# Redesigning a nanobody against a cytochrome c domain

The starting design was a nanobody set against a largely helical face of a cytochrome c domain-containing protein from *Devosia epidermidihirudinis*. All structures and binding effects described here were computed, not measured.

Target sequence: MPSFVIASTTAYAEDNLPSASFTAAQAQRGHDQYRRNCLDCHGENLDDGEFGGAPLRGNSFRSKWFDSNADFLFDYMQAAMPPDRPGTLSDATYADILAYVLSRNNVAAGSAELPSNFDALAELMIRQ

Starting nanobody: QVQLQESGGGLVQPGGSLRLSCAASGSTSGIRVSGWYRQDPGKGRELVALIFYHGQTVYAGSVKGRFTISRDNAKNTVYLEMSSLKPEDTAVYYCNANYRESGRSLQIFWGQGTQVTVSS

This is the structural model for those sequences.
């Protein structure tokens, strides 16, 4: 019987997984990458973009992605964005962009960077 | 390596239904996301639906309520059930899969595409 399963259960309850956090420096890098890769479709205000992209902030965005594990949105970004070349940015770049988007959705910066690997992201919840 | 094979496309009247299948073969355990995209002539591919490793789904607004994505893990097959079809649903439909093993680069696999034509 695998004892490592018990260790995982004692570390976190599902409702009490740590919240995703990022550093201010990471969000700044994410802003730079957002301008390079995302701006044309989502706009400077992340609110649907003048160019037809879905909103990256506000109620419709949060209803899809908040209160769920961070790897869900990370996987979505890699599967779908940018729409002409999905999955072509580095893991670190997707994580930096995600940090920027979270910073624009009232998630406070902290002392640890948002990780760029799916195993670590699966253990974090996106919350305000 | 993952190989994807679509089937189930065809000609259908408006209001009709089709079921597309995407059979995956090879090393499928690393698939994180599977999905369907469609492409009109002269345009880029458009996301239709995604199904995530843990079963959550995402739909384009234009198909929500009419299309259903699902997965049969025993057959390694992803389905797109399309109902209430409209002429604007006419496109080549592609399945894809985002594949990753821990510590490795993302790989994206695409099927060959299957034509769906909705006309009277």
């Amino acid at each position: 019987m695998p004892s490592f399963v018990i260790a995982s259960t004692t570390a976190y309850a599902e409702d009490n997984l740590p919240s995703a956090s990022f550093t201010a420096a990471q969000a700044q890098r994410g802003h730079d990458q957002y301008r390079r890769n995302c701006l044309d479709c989502h706009g400077e205000n992340l609110d649907d973009g003048e160019f037809g992209g879905a909103p990256l902030r506000g109620n419709s965005f949060r209803s899809k992605w908040f209160d769920s594990n961070a790897d869900f949105l990370f996987d979505y970004m890699q599967a779908a964005m940018p729409p002409d070349r999905p999955g072509t940015l580095s893991d670190a770049t997707y994580a930096d962009i995600l940090a920027y988007v979270l910073s624009r959705n009232n998630v406070a910066a902290g002392s640890a960077e948002l990780p760029s690997n799916f195993d670590a992201l699966a253990e974090l919840m996106i919350r305000q | 390596q993952v190989q994807l094979q679509e089937s189930g496309g065809g000609l259908v009247q408006p209001g009709g239904s089709l079921r597309l299948s995407c059979a995956a073969s090879g090393s499928t355990s690393g698939i994180r996301v599977s999905g369907w995209y469609r492409q009109d002539p002269g345009k880029g591919r458009e996301l239709v639906a995604l199904i995530f490793y843990h079963g959550q789904t995402v739909y384009a607004g234009s198909v929500k309520g009419r299309f259903t994505i699902s997965r049969d893990n025993a057959k390694n097959t992803v389905y797109l059930e399309m109902s209430s079809l409209k002429p604007e649903d006419t496109a080549v439909y592609y399945c894809n899969a985002n594949y990753r093993e821990s510590g490795r680069s993302l790989q994206i696999f695409w099927g060959q595409g299957t034509q769906v034509t909705v006309s009277s």

Numbering runs sequentially along each chain. The nanobody's first binding loop, CDR1, met the target's acidic Asp71 and Asp75, CDR2 covered its aromatic Phe72 and Tyr76, and CDR3 reached its Gln78, Asp91 and Phe118. Each step mutated the working design, the best nanobody so far, and was compared with it.

## Step 1: Val58 to Glu, Ile108 to Val

Glutamate went in place of Val58, which touched target Tyr76, and valine in place of Ile108, which touched target Gly87. Predicted affinity hardly changed, and neither mutation was kept. Glu58 added a salt bridge to target Lys64, while Val108 only grazed Gly87, so gains and losses may have cancelled.

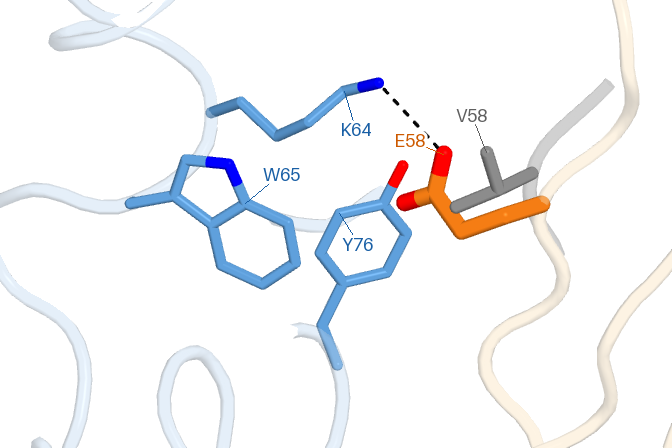
Glutamate (orange) in place of Val58 (gray), with target Lys64, Trp65 and Tyr76 (blue). These views use one predicted model apiece and draw its polar contacts as dashes; only those that persist from model to model count as bonds in the text.

## Step 2: Phe52 to Lys, Arg100 to Thr

Phe52 lay against target Phe72, Asp75 and Tyr76, while Arg100 bonded to target Gln78 and Asp91. Lysine in place of Phe52 and threonine in place of Arg100 were predicted to diminish binding sharply. No reliable pose emerged, but burying a charge among aromatic rings was probably costly.

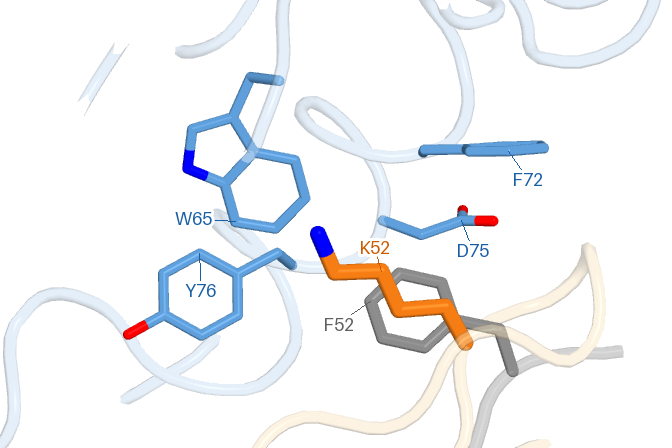
Lysine in place of Phe52, overlaid on the earlier pose, with target Phe72 and Tyr76.

## Step 3: Phe52 to Tyr, Asn98 to Leu

Tyrosine went in place of Phe52 on the aromatic patch, and leucine in place of Asn98, which hydrogen-bonded to the backbone of target Gln78. Predicted affinity decreased steeply, leaving the pose uncertain. Leucine's side chain cannot make that bond, which may have contributed.

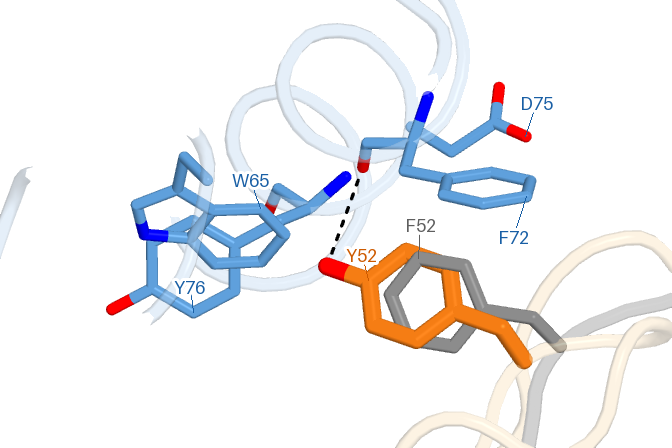
Tyrosine in place of Phe52, with target Trp65, Phe72 and Tyr76.

## Step 4: Arg32 to Glu, Leu106 to Met

Arg32 formed salt bridges with target Asp71 and Asp75, and Leu106 touched target Gln78. Glutamate in place of Arg32 and methionine in place of Leu106 were expected to reduce affinity greatly. No dependable structure resulted, though repulsion between glutamate and the aspartates seemed likely.

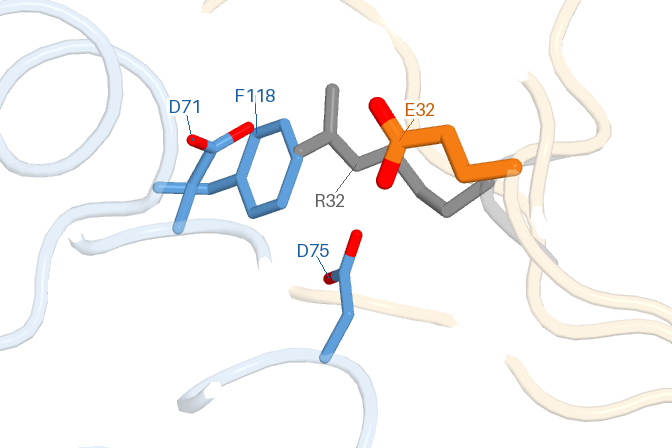
Glutamate in place of Arg32, with target Asp71, Asp75 and Phe118.

## Step 5: Phe52 to Trp, Arg100 to Leu, Ile108 to Phe

This step put tryptophan in place of Phe52, leucine in place of Arg100 and phenylalanine in place of Ile108, whose target partners included Phe72, Asp91 and Gly87, respectively. The modelled interface deteriorated badly, with no settled pose. Crowding by larger rings or the lost salt bridge could have been responsible.

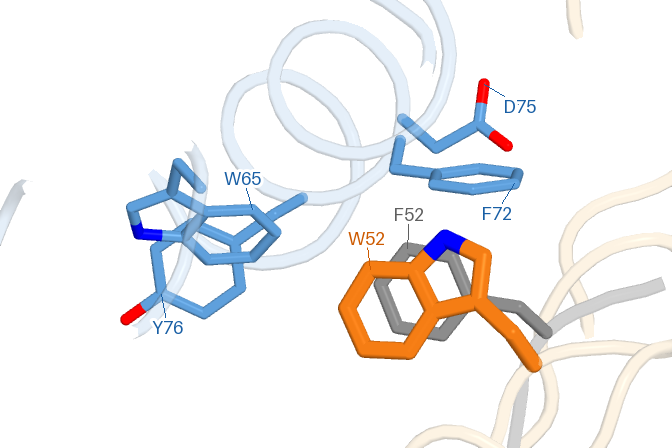
Tryptophan in place of Phe52, with target Trp65, Phe72 and Tyr76.

## Step 6: His54 to Asn, Val58 to Phe, Asn98 to Val

Asparagine went in place of His54, phenylalanine in place of Val58 and valine in place of Asn98. The originals contacted target Phe72, Tyr76 and Gln78, respectively. Predicted affinity decreased. Without a trustworthy pose the cause stayed unclear, although position 98 had again lost its hydrogen-bonding amide.

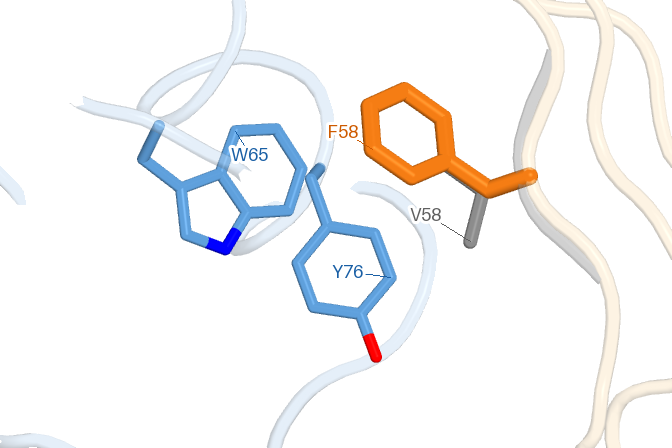
Phenylalanine in place of Val58, overlaid on the earlier pose, with target Trp65 and Tyr76.

## Step 7: Val33 to Asp, Val58 to Ile

Val33 rested on target Asp75 and Ala79, and Val58 on target Tyr76. Aspartate in place of Val33 and isoleucine in place of Val58 were predicted to diminish binding. The nanobody could not be placed reliably, perhaps because an acid now faced Asp75.

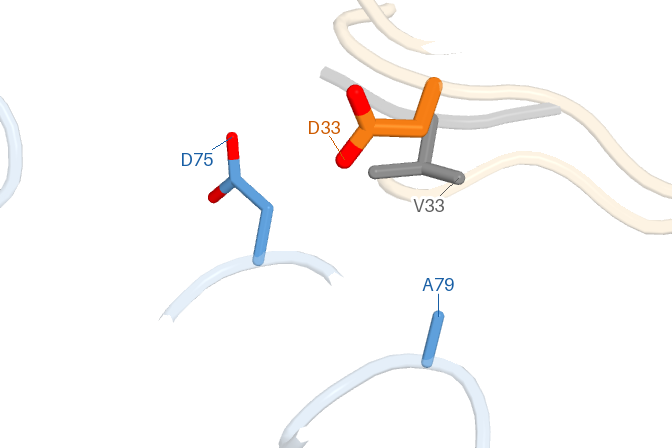
Aspartate in place of Val33, overlaid on the earlier pose, with target Asp75 and Ala79.

## Step 8: Arg32 to Lys, Leu50 to Gly

Lysine went in place of Arg32, partner of the target's aspartate pair, and glycine in place of Leu50, which covered target Tyr76 and Ala79. The modelled interface deteriorated severely, and its geometry was uncertain. Lysine may have spanned the acids poorly, and glycine may have left a cavity.

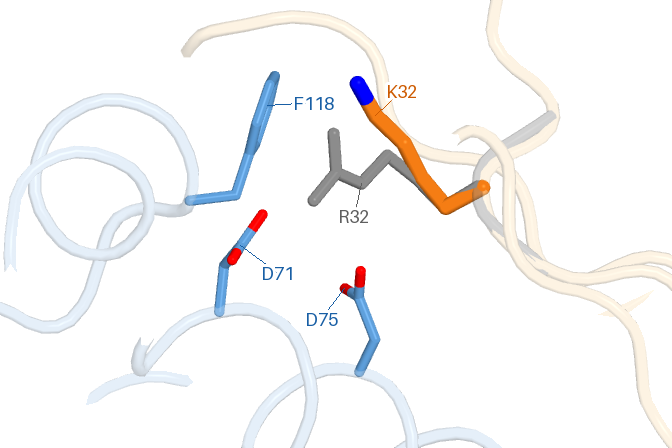
Lysine in place of Arg32, overlaid on the earlier pose, with target Asp71 and Asp75.

## Step 9: Phe52 to Leu, Val58 to Glu, Ile108 to Val

The still unchanged starting design received leucine in place of Phe52, glutamate in place of Val58 and valine in place of Ile108. Together the old residues touched target Phe72, Asp75, Tyr76 and Gly87. Predicted affinity increased greatly, and all three mutations entered the working design.

Leu52 nestled against target Trp65 and Phe72. Binder Gln56 and Glu58 also reached Trp65, Glu58 paired with target Lys64, and Val108 made no lasting contact. Only Leu52 distinguished this variant from step 1, so it made the difference in this background. Its smaller side chain probably let CDR2 settle against Trp65.

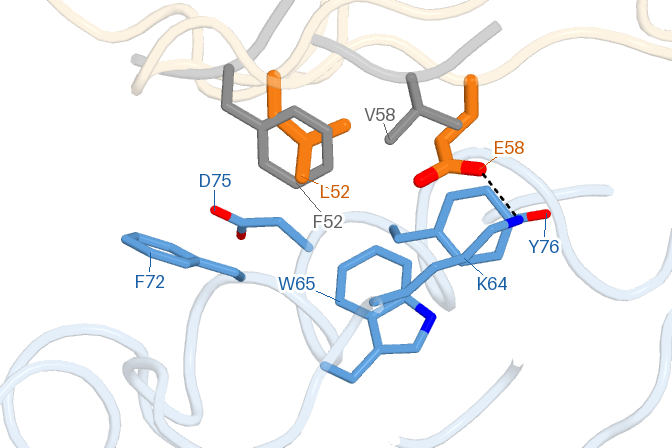
Leucine in place of Phe52 and glutamate in place of Val58, with target Lys64, Trp65 and Phe72.

## Step 10: Val33 to Pro, Asn98 to Lys

Proline went in place of Val33 and lysine in place of Asn98, both originally against target Ala79. The pair was expected to reduce affinity markedly and gave no credible pose. Proline may have distorted CDR1, or lysine may have been too long to fit.

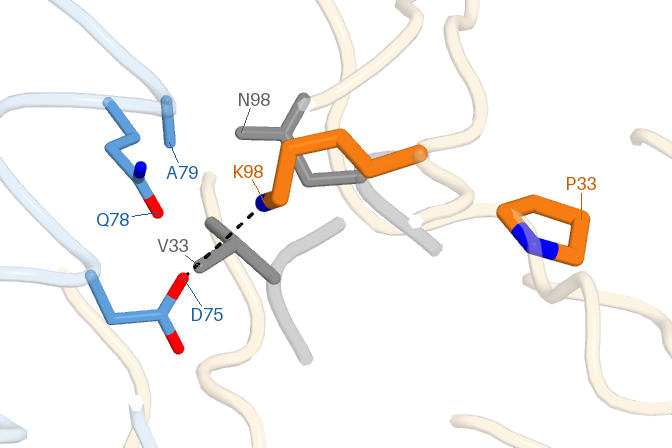
Proline in place of Val33 and lysine in place of Asn98, with target Asp75, Gln78 and Ala79.

## Step 11: Arg32 to Gln, His54 to Pro

Arg32 bridged the target's aspartates, and His54 touched its Phe72. With glutamine in place of Arg32 and proline in place of His54, predicted affinity decreased sharply. The pose was unresolved, but lost charge pairing and a strained CDR2 were both plausible causes.

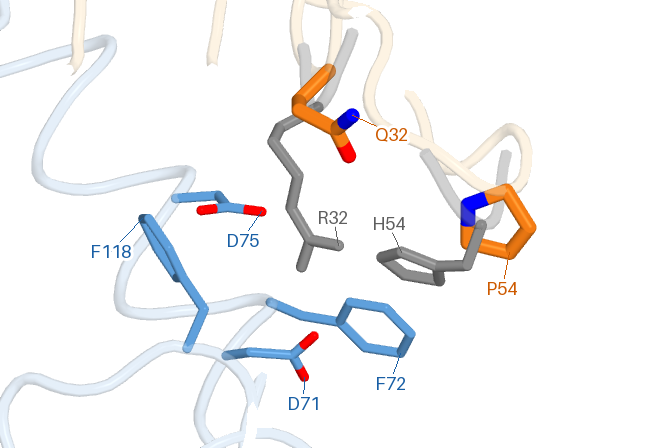
Glutamine in place of Arg32 and proline in place of His54, with target Asp71, Phe72 and Asp75.

## Step 12: Ser102 to Lys, Leu106 to Arg

Lysine went in place of Ser102, which touched target Phe118 and hydrogen-bonded to Asp119, and arginine in place of Leu106, then against target Gln78 and Gly87. The modelled interface improved, and both mutations were kept.

Lys102 formed a salt bridge with Asp119, and Arg106 bonded to the Gly87 backbone, although binder Arg100 lost its bond to Gln78. Added positive charge may have suited this acidic region.

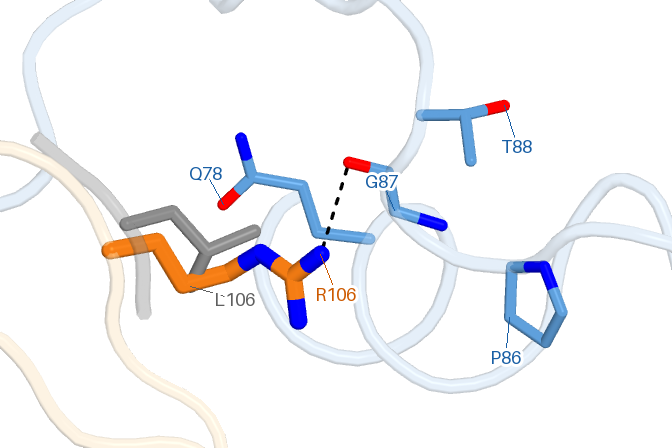
Arginine in place of Leu106, with target Gln78 and Gly87.

## Step 13: Arg100 to Asn, Arg106 to Leu

Arg100 contacted target Asp91 and Phe118, and Arg106 target Gln78 and Gly87. Asparagine in place of Arg100 and leucine in place of Arg106 were predicted to boost binding, and both were carried forward.

Asn100 still touched Phe118, while the backbone of the restored Leu106 hydrogen-bonded to Asp91. Binder Asn98 regained its bond to the Gln78 backbone, and binder Tyr37 and Val108 met target Pro86 and Gly87, respectively. Shorter side chains may have seated CDR3 closer, outweighing the lost salt bridge.

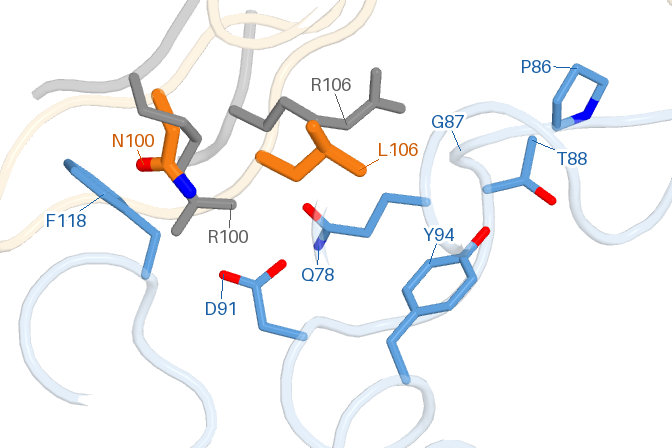
Asparagine in place of Arg100 and leucine in place of Arg106, with target Gln78, Asp91 and Phe118.

## Step 14: Arg32 to Lys, Glu58 to Tyr, Leu106 to Phe

Lysine went in place of Arg32, tyrosine in place of Glu58 and phenylalanine in place of Leu106. The originals bonded to the target's aspartate pair, Lys64 and Asp91, respectively. The modelled interface deteriorated greatly. Lys32 merely brushed target Asp75, Tyr58 kept only target Tyr76, and Phe106 only target Gln78. Losing three salt bridges probably mattered.

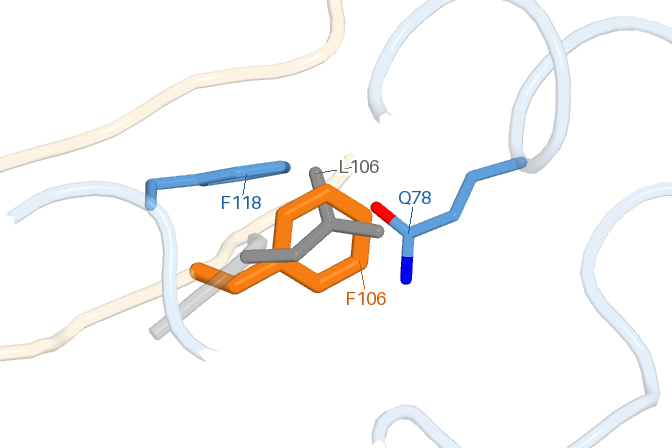
Phenylalanine in place of Leu106, with target Gln78 and Phe118 and the old binder overlaid on the new pose.

## Step 15: Leu52 to Tyr, Glu58 to Leu

Leu52 and Glu58 both touched target Trp65, and Glu58 paired with target Lys64. Tyrosine in place of Leu52 and leucine in place of Glu58 were expected to reduce affinity strongly. Tyr52 shifted to target Asp75 and Tyr76, binder Gln56 left Trp65, and Leu58 offered no salt bridge. A ring at position 52 may have restored the starting arrangement.

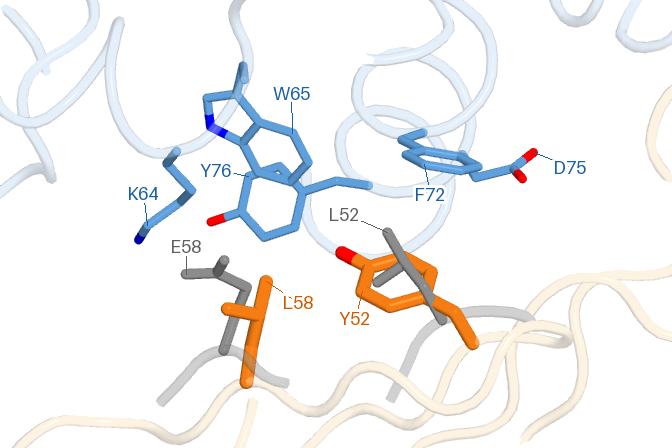
Tyrosine in place of Leu52 and leucine in place of Glu58, with target Lys64, Trp65 and Tyr76.

## Step 16: Tyr53 to Arg, Leu106 to Tyr

Arginine went in place of Tyr53, which had no stable partner, and tyrosine in place of Leu106, which met target Gln78, Gly87 and Asp91. Predicted affinity decreased. Arg53 gained a salt bridge to target Asp71, but Tyr106 lacked the backbone bond to Asp91, and packing thinned at target Trp65, Ala79 and Pro86. Those losses apparently outweighed the gain.

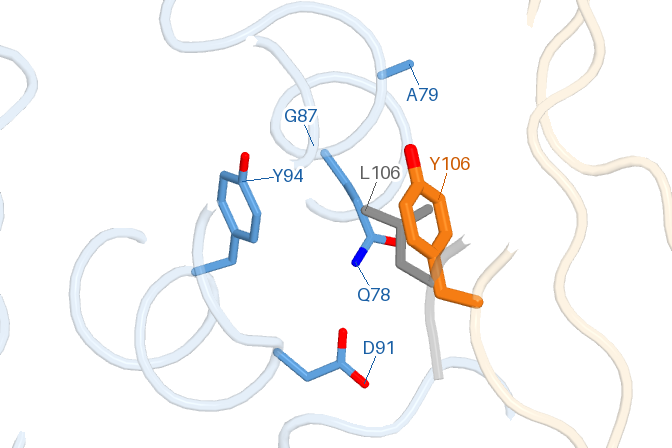
Tyrosine in place of Leu106, with target Gln78, Gly87 and Asp91.

## Step 17: Leu52 to Lys, Tyr53 to Phe

Leu52 sat against target Trp65 and Phe72, whereas Tyr53 lacked a consistent contact. Lysine in place of Leu52 and phenylalanine in place of Tyr53 were predicted to diminish binding severely. The nanobody adopted a different pose, with Lys52 skimming target Gln78 and Asp91 and Phe53 unengaged. The aromatic patch probably disfavored the charge, as in step 2.

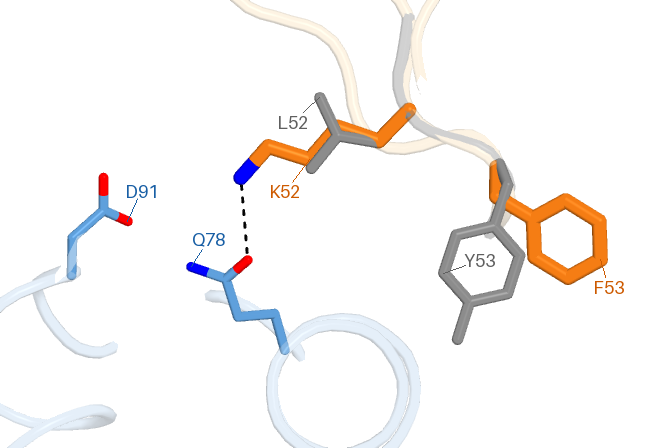
Lysine in place of Leu52 and phenylalanine in place of Tyr53, with target Gln78 and Asp91 and the old binder overlaid on the new pose.

## Step 18: Arg32 to Val, Leu52 to Met, Glu58 to Tyr

Valine went in place of Arg32, methionine in place of Leu52 and tyrosine in place of Glu58, at the target's aspartate pair, aromatic patch and Lys64, respectively. Predicted affinity decreased steeply, and no convincing pose emerged. Removing both charged residues was a likely cause.

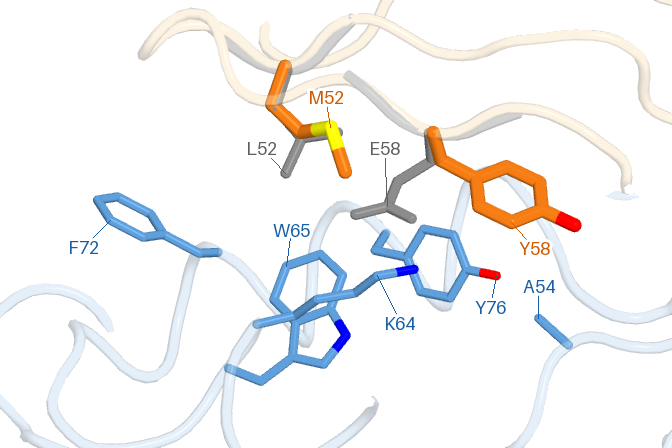
Methionine in place of Leu52 and tyrosine in place of Glu58, overlaid on the earlier pose, with target Lys64, Trp65 and Phe72.

## What the target wants from a binder

The best design came from step 13 and carried Leu52, Glu58, Asn100, Lys102 and Val108. Its interface was modelled with confidence, and its predicted binding far exceeded that of the start.

Final nanobody: QVQLQESGGGLVQPGGSLRLSCAASGSTSGIRVSGWYRQDPGKGRELVALILYHGQTEYAGSVKGRFTISRDNAKNTVYLEMSSLKPEDTAVYYCNANYNEKGRSLQVFWGQGTQVTVSS

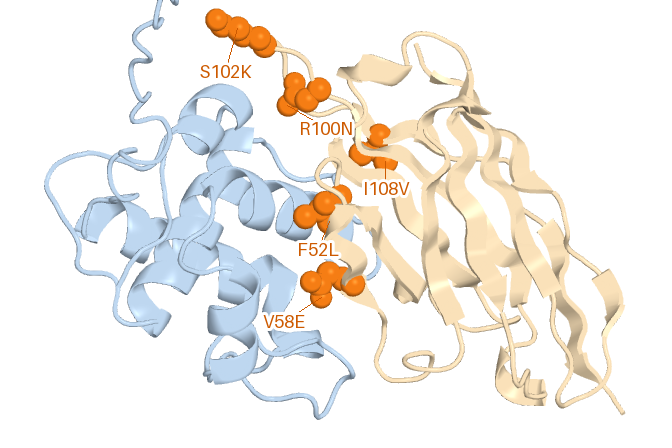
The final complex, with the target pale blue, the binder pale orange and side chains that differ from the start as orange spheres.

The predictions favored arginine at binder position 32, spanning target Asp71 and Asp75; leucine at 52, against target Trp65 and Phe72; and glutamate at 58, paired with target Lys64. Around target Ala79, they favored retaining the binder's hydrophobic Val33 and Leu50 and its hydrogen-bonding Asn98. In CDR3 they preferred a combination of a compact amide at 100, lysine at 102 and leucine at 106, although Lys102 finally touched target Asp119 without a salt bridge.

Disfavored variants carried acids facing the target's aspartates, rings or lysine at binder position 52, rings at 106, or proline at 33 or 54. Because these mutations always came with others, each warning remains an inference.